User: The target is an XRE family transcriptional regulator from Aurantimonadaceae, with this sequence: MTAADVRQILAAACRTAGSAKAWAAANGCSPSYVAEVLAGTRDPGPKILDGLGVEKVVGYRRVTCPE

The starting binder is an antibody Fv: VH: EVQLVESGGGLVKPGGSLRLSCAASGFTFSDLWMNWVRQAPGKGLEWVGRIQTKADGAPTDYAAPVKGRFTISRDDSKNTLYLQMNSLKSEDTAVYYCTTGPRDGRDGEYISYWGQGTLVTVSS VL: QSVLTQPPSVSGAPGQRVTISCTGSSSNIGGGLYVYWYQQLPGTAPKLIIYGNNKRPSGVPDRFSASKSGPSASLAITGLQAEDEADYYCQSYDEDLIWVPVFGTGTKVTVL

Structure prediction before any mutation:
Amino acid sequence: MTAADVRQILAAACRTAGSAKAWAAANGCSPSYVAEVLAGTRDPGPKILDGLGVEKVVGYRRVTCPE
Amino acid sequence: EVQLVESGGGLVKPGGSLRLSCAASGFTFSDLWMNWVRQAPGKGLEWVGRIQTKADGAPTDYAAPVKGRFTISRDDSKNTLYLQMNSLKSEDTAVYYCTTGPRDGRDGEYISYWGQGTLVTVSS
Amino acid sequence: QSVLTQPPSVSGAPGQRVTISCTGSSSNIGGGLYVYWYQQLPGTAPKLIIYGNNKRPSGVPDRFSASKSGPSASLAITGLQAEDEADYYCQSYDEDLIWVPVFGTGTKVTVL
């Protein structure tokens, strides 16, 4: 799941709530913050992730070298 | 030092095409969404379109007057943003800027990087 | 396309205060979305002078200030100086346009 996937989920949640303002109020965020995440001005932070039921996972991947 | 340098502007007849380039340096181009903004001579700023990161599949959005005629692309290996303009009209005459738009920077202070623009003139 | 409405021009003498209004709608400023302000000196690219409604990037003098109320925002310049003669644009995002940027119509500030 990428930041773009999170933004798509957030956009859908805002449509379901009726607006970014409505979703933000229900989830303890400001509409300004929600809009900046949707506009790419900021990355989604903890309050948005919690409101969507999404967890940020930081991991490592093995680099494979094709011959 | 951050730089954005637009190029490719010029005189073109209605119905013609141009491709603009924007060469970026001094920041991590691949991490940022990029925008094109235009300004007709003596007029205000008008948003043209944007492109998200390649990591996210580089989705694009366009202003209604240019949708279907303009295409934004990026080449992260060259740190370059492009605007392909087709079916040009006289109302497309403007200085075209590439810009990051406003963005939360590393220290919590916002940045907004802009090039100096390239002039596109659409005239018979 | 949505646009934010600004007066075409304002003027003031050196040392005076001028204000620039920026009026939007319920899908942008009125919906609680942030306002940004740009200064465009003649022949140059726009420069960000206000973000997050009222915050200044480093290097922007504190005689520039801004506020927002309902669907409207305001930029104030106090202690007006000759170097402030420029075009000024507000910018927001518009929810109905899927959070794309929308700009104001622009205001020319003239120093008398």

Where does it sit on the target?

Model: The site centers on a helix carrying Pro31, Ser32, Ala35, Glu36, Leu38 and Ala39, and the following loop of Gly40, Thr41 and Arg42. Ser19 through Lys21 form one flank, Ala4 and Arg7 the other. The light chain covers most of the helix, while CDR-H3 meets the loop.

Binder residues take H: or L: for the heavy or light chain, and target residues have no prefix. Numbering is sequential along each chain. All structures and outcomes here are computed, so they are plausible predictions that no measurement has confirmed.

User: What does L:Tyr34 to Ser do?

Model: It improves predicted binding, and this variant becomes the baseline. In CDR-L1, the tyrosine rests against Ser32 and Glu36. Serine still touches Glu36, but hydrogen bonds to both residues, and its backbone also bonds to Ser32. Elsewhere, H:Asp104 gains contact with Arg42, and L:Leu33 with Pro31. A short hydroxyl side chain seems well matched to this polar part of the helix.

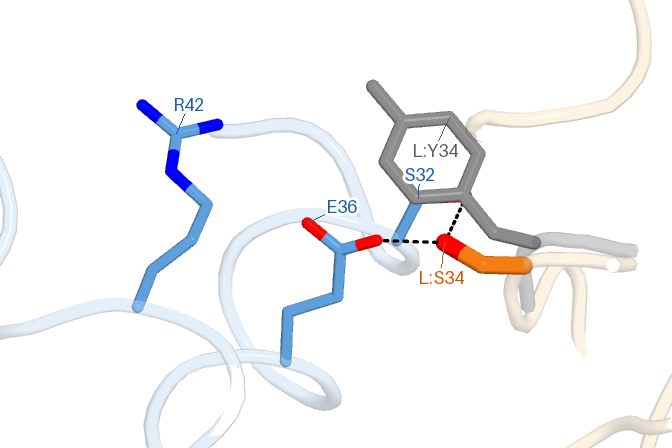
L:Tyr34 to Ser beside Ser32, Glu36 and Arg42, with the old side chain gray, the new one orange and target residues blue. Each close-up shows one of several predicted models, with close polar atoms joined by dashes; some don't hold up in repeat predictions, and the text doesn't count them.

User: What about H:Tyr110 to Gly?

Model: Predicted binding is greatly reduced. This CDR-H3 tyrosine hydrogen bonds to Glu36 and lies against Glu36, Thr41 and Arg42. With glycine, the binder cannot be placed reliably. Removing the ring probably leaves a gap and makes the binder's loop more flexible.

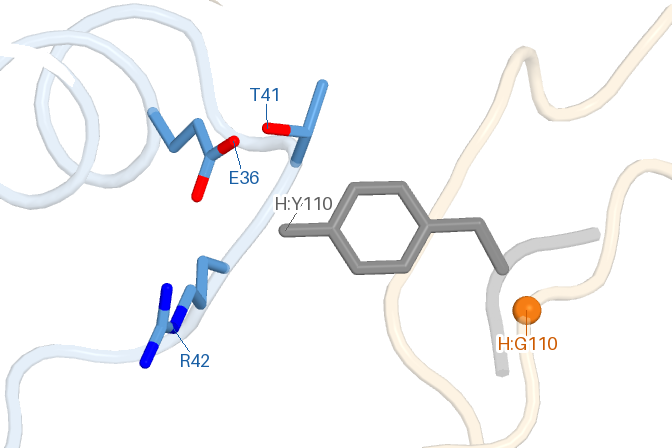
H:Tyr110 to Gly, with Glu36, Thr41 and Arg42.

User: And H:Tyr110 to Phe together with L:Gly32 to Ala?

Model: The pair reduces predicted binding. Phenylalanine stays against Thr41 and Arg42, but has no hydroxyl to offer Glu36. In CDR-L1, alanine touches Pro31 and lacks glycine's backbone hydrogen bond to Ser32. L:Ser34 also stops bonding to Ser32, and L:Leu33 leaves Pro31.

A new hydrogen bond from H:Asp56 to Thr2 and packing of L:Tyr93 against Thr41 do not compensate. The lost bonds to the helix are a likely cause, though either substitution could be responsible.

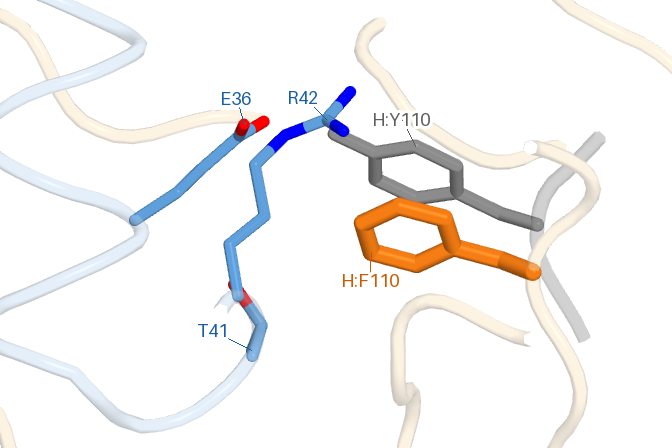
H:Tyr110 to Phe, with Glu36, Thr41 and Arg42.

User: How does H:Arg103 to Gln fare?

Model: Predicted binding is reduced. The CDR-H3 arginine forms a salt bridge with Asp43, hydrogen bonds to the Gly40 backbone and leans on Thr41, although it sits near the similarly charged Arg7. Glutamine only grazes Gly40 and Thr41, and L:Leu33 loses Pro31. Relieving the repulsion apparently does not repay what this shorter, neutral side chain gives up.

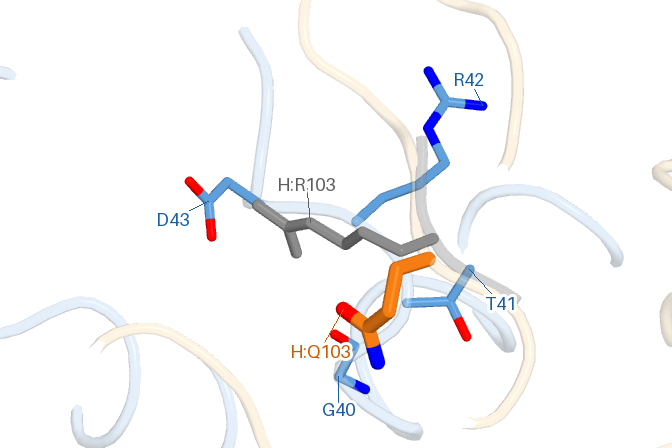
H:Arg103 to Gln, with Gly40 through Asp43.

User: What happens with H:Trp33 to Tyr?

Model: It sharply reduces predicted binding. The CDR-H1 tryptophan covers Arg7, Ala39 and Gly40, whereas the tyrosine variant has no dependable placement. The broad indole may span this patch in a way that a single ring cannot.

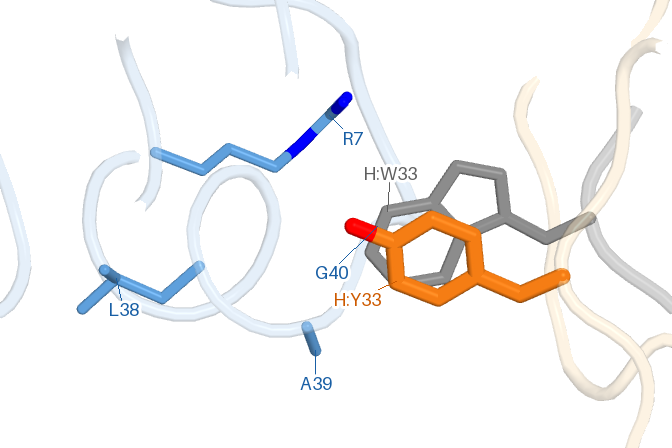
H:Trp33 to Tyr, with Arg7, Leu38, Ala39 and Gly40.

User: And L:Gly32 to Glu?

Model: Predicted binding is essentially unchanged, so the baseline keeps glycine. Glutamate preserves the backbone hydrogen bond to Ser32, reaches Pro31 and makes a salt bridge with Lys21. However, L:Leu33 loses Pro31, and the L:Ser34 backbone releases Ser32. The gains and losses may cancel, and surface salt bridges often add little because water already accommodates both charges.

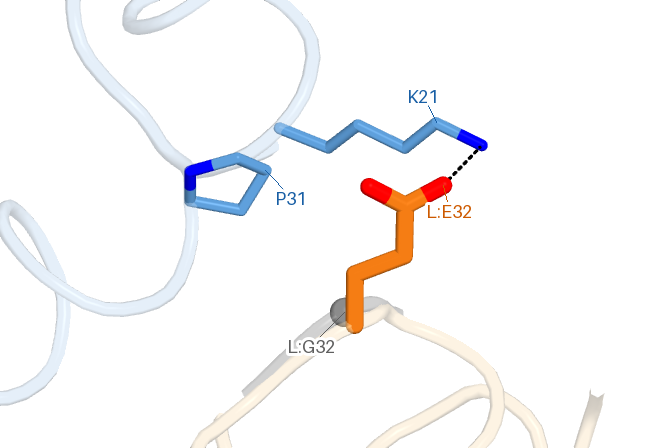
L:Gly32 to Glu, with Lys21 and Pro31.

User: What about H:Arg103 to Phe with L:Trp99 to Tyr?

Model: This leaves predicted binding about unchanged, and neither substitution is kept. Phenylalanine gives up the bonds to Gly40 and Asp43 and merely brushes Thr41, while H:Asp104 loses Arg42. In CDR-L3, tyrosine retains tryptophan's contacts with Ala35, Leu38 and Ala39 and adds Ala20. That nonpolar patch appears to accept either ring, but one substitution could be masking the other's effect.

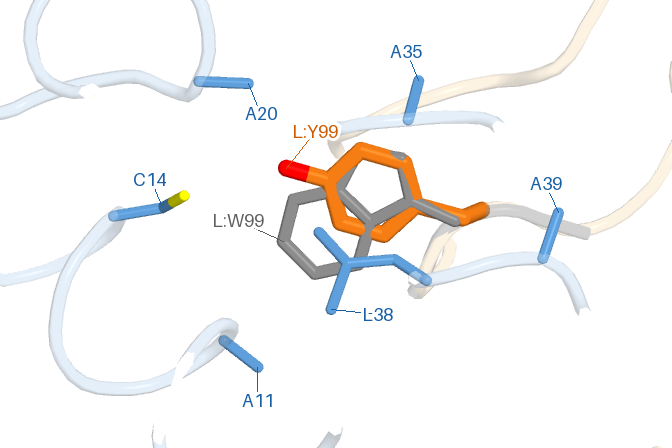
L:Trp99 to Tyr, with Ala20, Ala35, Leu38 and Ala39.

User: How about H:Arg103 to Gly with L:Leu33 to Lys?

Model: Predicted binding is strongly reduced. The modelled complex is too uncertain to read new contacts from. Glycine removes the side chain that reaches Gly40, Thr41 and Asp43, while lysine puts a charge where the CDR-L1 leucine meets nonpolar Pro31 and Ala35. Both could be costly.

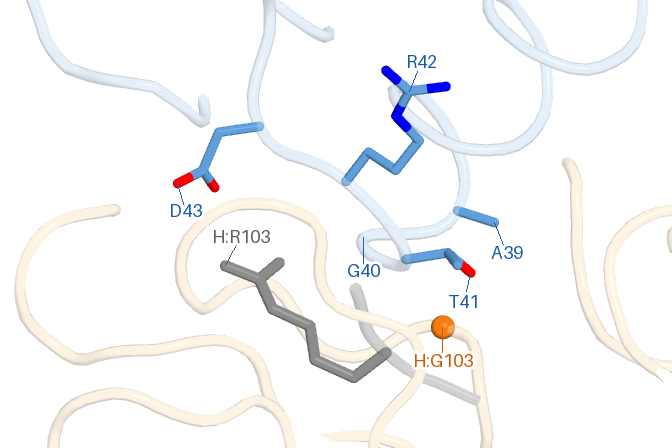
H:Arg103 to Gly, overlaid on the baseline pose, with Ala39 through Asp43.

User: What do H:Asp56 to Pro and H:Pro102 to Leu do together?

Model: They greatly reduce predicted binding. In the baseline, H:Asp56 in CDR-H2 touches Ala4, and the backbone of H:Pro102 in CDR-H3 hydrogen bonds to Thr41. The variant finds no clear seat on the target. Proline restricts the backbone, so adding one and removing another might reshape either loop.

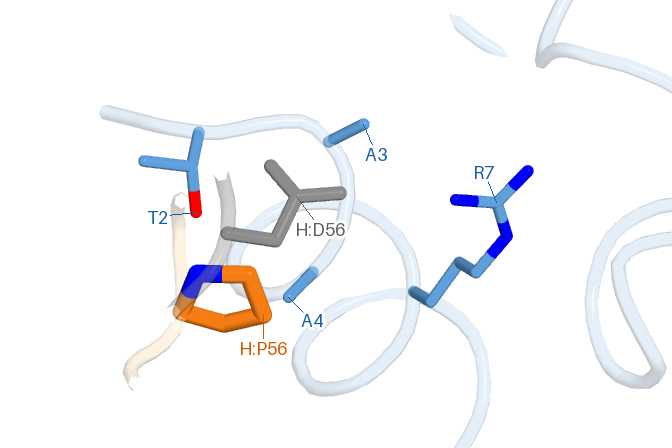
H:Asp56 to Pro, overlaid on the baseline pose, with Thr2, Ala3, Ala4 and Arg7.

User: And L:Ser34 to Asn?

Model: Predicted binding is reduced by a wide margin. Asparagine still hydrogen bonds to Ser32 and Glu36 and presses against both, but the backbone bond to Ser32 disappears. So does the one from L:Gly32, while L:Leu33 loses Pro31 and H:Tyr110 loses Thr41, against which L:Tyr93 now packs. The amide may shift CDR-L1 out of its close fit. Size alone is not the explanation, since the larger tyrosine allows the L:Gly32 bond.

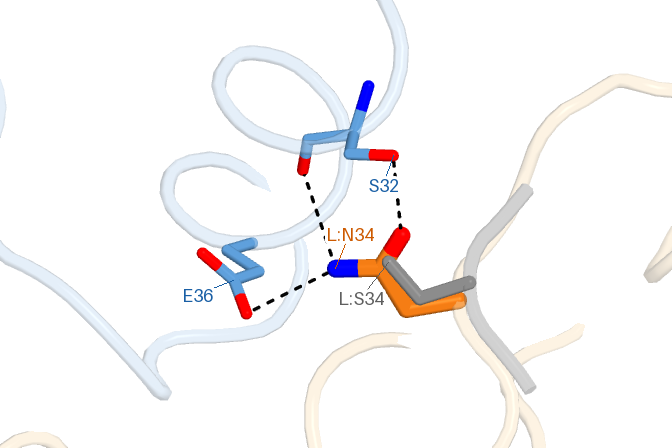
L:Ser34 to Asn, with Ser32 and Glu36.

User: What does H:Asp56 to Ile do?

Model: It severely reduces predicted binding, leaving the binder's position uncertain. Aspartate's contact with Ala4 does not explain so large an effect. Its negative charge might suit the surroundings of Arg7, or it might support the shape of CDR-H2.

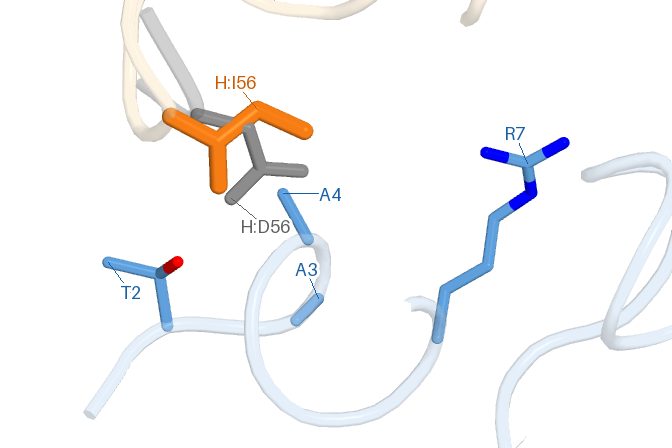
H:Asp56 to Ile, with Thr2, Ala3, Ala4 and Arg7.

User: What about H:Arg50 to Ile plus H:Arg103 to Leu?

Model: Predicted binding is greatly reduced, and no trustworthy arrangement emerges. Leucine cannot reproduce arginine's polar bonds to Gly40 and Asp43. H:Arg50 in CDR-H2 only skims Ala39, though it could help organize neighboring binder residues. The pair does not reveal which loss matters more.

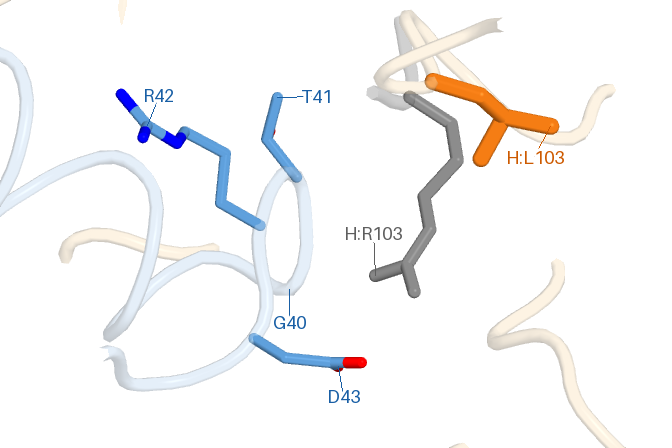
H:Arg103 to Leu, overlaid on the baseline pose, with Gly40 through Asp43.

User: How does L:Glu95 to Tyr fare?

Model: There is a large reduction in predicted binding. The CDR-L3 glutamate lies against Ser19 and Ala20 and hydrogen bonds to the Ala20 backbone, while the tyrosine variant has no reliable fit. A carboxylate suits the exposed backbone amides at the start of a helix, which a bulky neutral ring probably serves poorly.

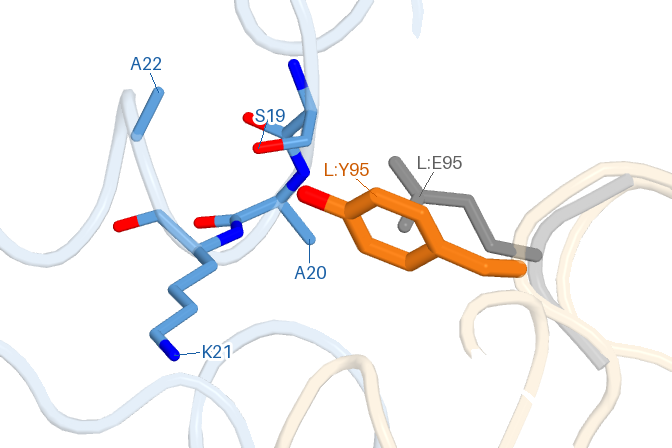
L:Glu95 to Tyr, overlaid on the baseline pose, with Ser19 through Ala22.

User: And H:Arg103 to Lys with H:Asp104 to Ile?

Model: Predicted binding is improved, and both substitutions join L:Ser34 in the baseline. Lysine keeps the hydrogen bond to the Gly40 backbone and the contact with Thr41. It loses the Asp43 salt bridge, but also the close approach to Arg7. Isoleucine, like aspartate, pairs backbone to backbone with Thr41 and rests on Arg42. The L:Ser34 side chain loses its bond to Ser32.

The gain could come from holding Gold40's backbone with less repulsion, or from isoleucine fitting the hydrocarbon stem of Arg42. Neither substitution is tested alone.

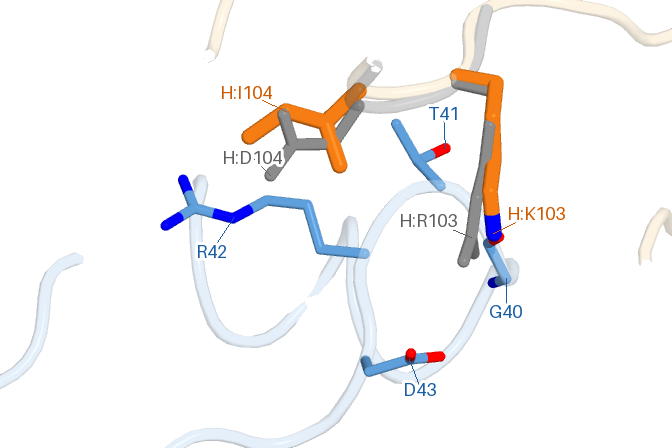
H:Arg103 to Lys and H:Asp104 to Ile, with Gly40 through Asp43.

User: What happens with L:Ser34 to Tyr and L:Asn53 to Asp?

Model: Together they reduce predicted binding. Tyrosine again lies against Ser32 and Glu36 without serine's hydrogen bonds, and L:Gly32 loses its bond to the Ser32 backbone, although H:Tyr110 gains one to Arg42. In CDR-L2, asparagine hardly reaches Ser32, and aspartate has no consistent contact. This agrees with the earlier preference for serine, but the added charge may also contribute.

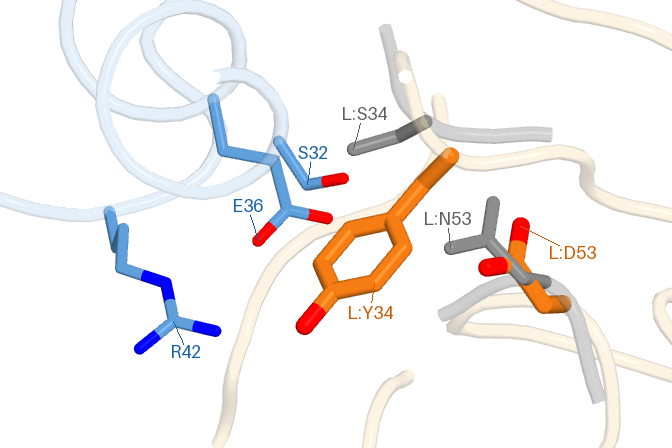
L:Ser34 to Tyr and L:Asn53 to Asp, with Ser32, Glu36 and Arg42.

User: How about H:Asp56 to Leu with L:Gly31 to Ile?

Model: Predicted binding is sharply reduced, with no well-defined complex. Leucine replaces the aspartate beside Ala4 with a hydrophobic group, much as isoleucine does. L:Gly31 makes only glancing contact with Lys21 and Pro31, but a branched residue there might distort CDR-L1. Their separate effects are unknown.

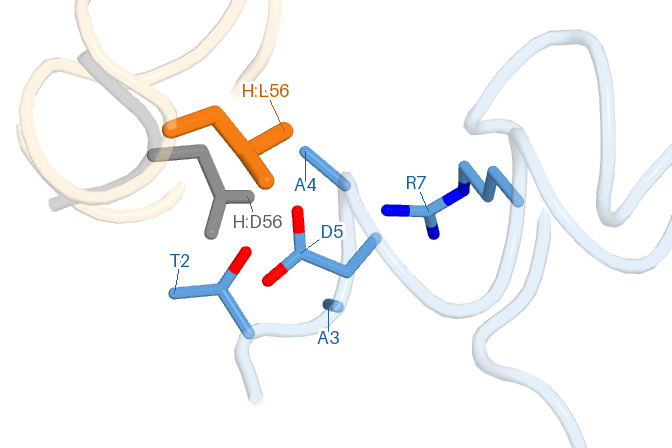
H:Asp56 to Leu, overlaid on the baseline pose, with Thr2 through Asp5 and Arg7.

User: And L:Leu33 to Tyr?

Model: This improves predicted binding and is carried into the baseline. Tyrosine keeps leucine's contacts with Pro31 and Ala35, extends to Ala20 and Lys21, and hydrogen bonds to the Lys21 backbone. It seems to bridge the two helices, with a ring for their nonpolar surface and a hydroxyl for the backbone beyond.

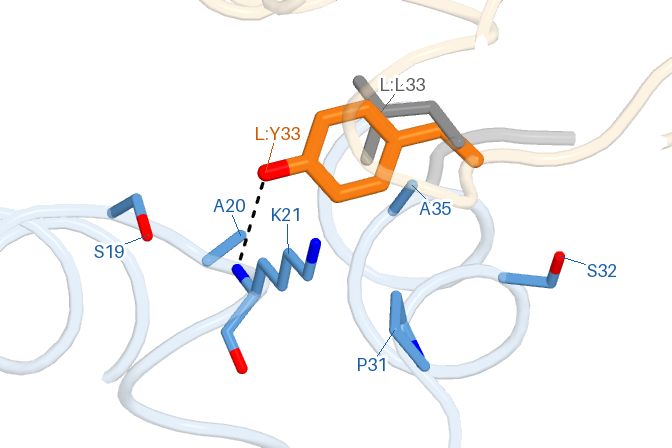
L:Leu33 to Tyr, with Ala20, Lys21, Pro31 and Ala35.

User: Which design comes out best overall?

Model: The one combining L:Tyr34 to Ser, H:Arg103 to Lys, H:Asp104 to Ile and L:Leu33 to Tyr. Its predicted binding is greatly improved over the start, and its interface is modelled with confidence.

Its sequence is: VH: EVQLVESGGGLVKPGGSLRLSCAASGFTFSDLWMNWVRQAPGKGLEWVGRIQTKADGAPTDYAAPVKGRFTISRDDSKNTLYLQMNSLKSEDTAVYYCTTGPKIGRDGEYISYWGQGTLVTVSS VL: QSVLTQPPSVSGAPGQRVTISCTGSSSNIGGGYSVYWYQQLPGTAPKLIIYGNNKRPSGVPDRFSASKSGPSASLAITGLQAEDEADYYCQSYDEDLIWVPVFGTGTKVTVL

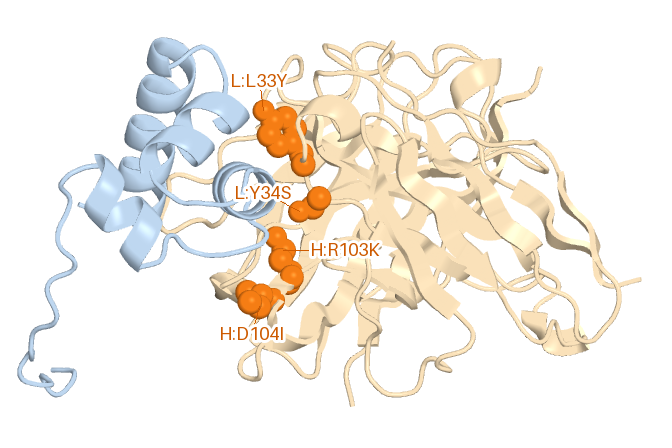
The final complex, with the target pale blue, the binder pale orange and side chains that differ from the start as orange spheres.

User: What does this target want from a binder?

Model: The predictions favor a CDR-L1 that fits closely against the central helix. L:Gly32 and L:Ser34 hydrogen bond to Ser32, L:Tyr33 reaches across to Lys21, and the hydroxyls of L:Ser34, L:Tyr36 and H:Tyr110 meet Glu36. Aromatic rings surround Ala39: L:Tyr93, L:Trp99, where tyrosine may also serve, and H:Trp33, where it does not.

Along Gly40 through Arg42, they favor CDR-H3 hydrogen bonds to the target backbone, with H:Lys103 and H:Ile104 the best pairing tried. On the flanks, they favor keeping the acidic H:Asp56 and L:Glu95.

They disfavor hydrophobic replacements for those acids, asparagine or tyrosine in place of L:Ser34, glutamine at heavy position 103, and removing the H:Tyr110 ring. Salt bridges alone are a poor guide here: one variant gains a bridge with predicted binding unchanged, while another loses one with predicted binding improved.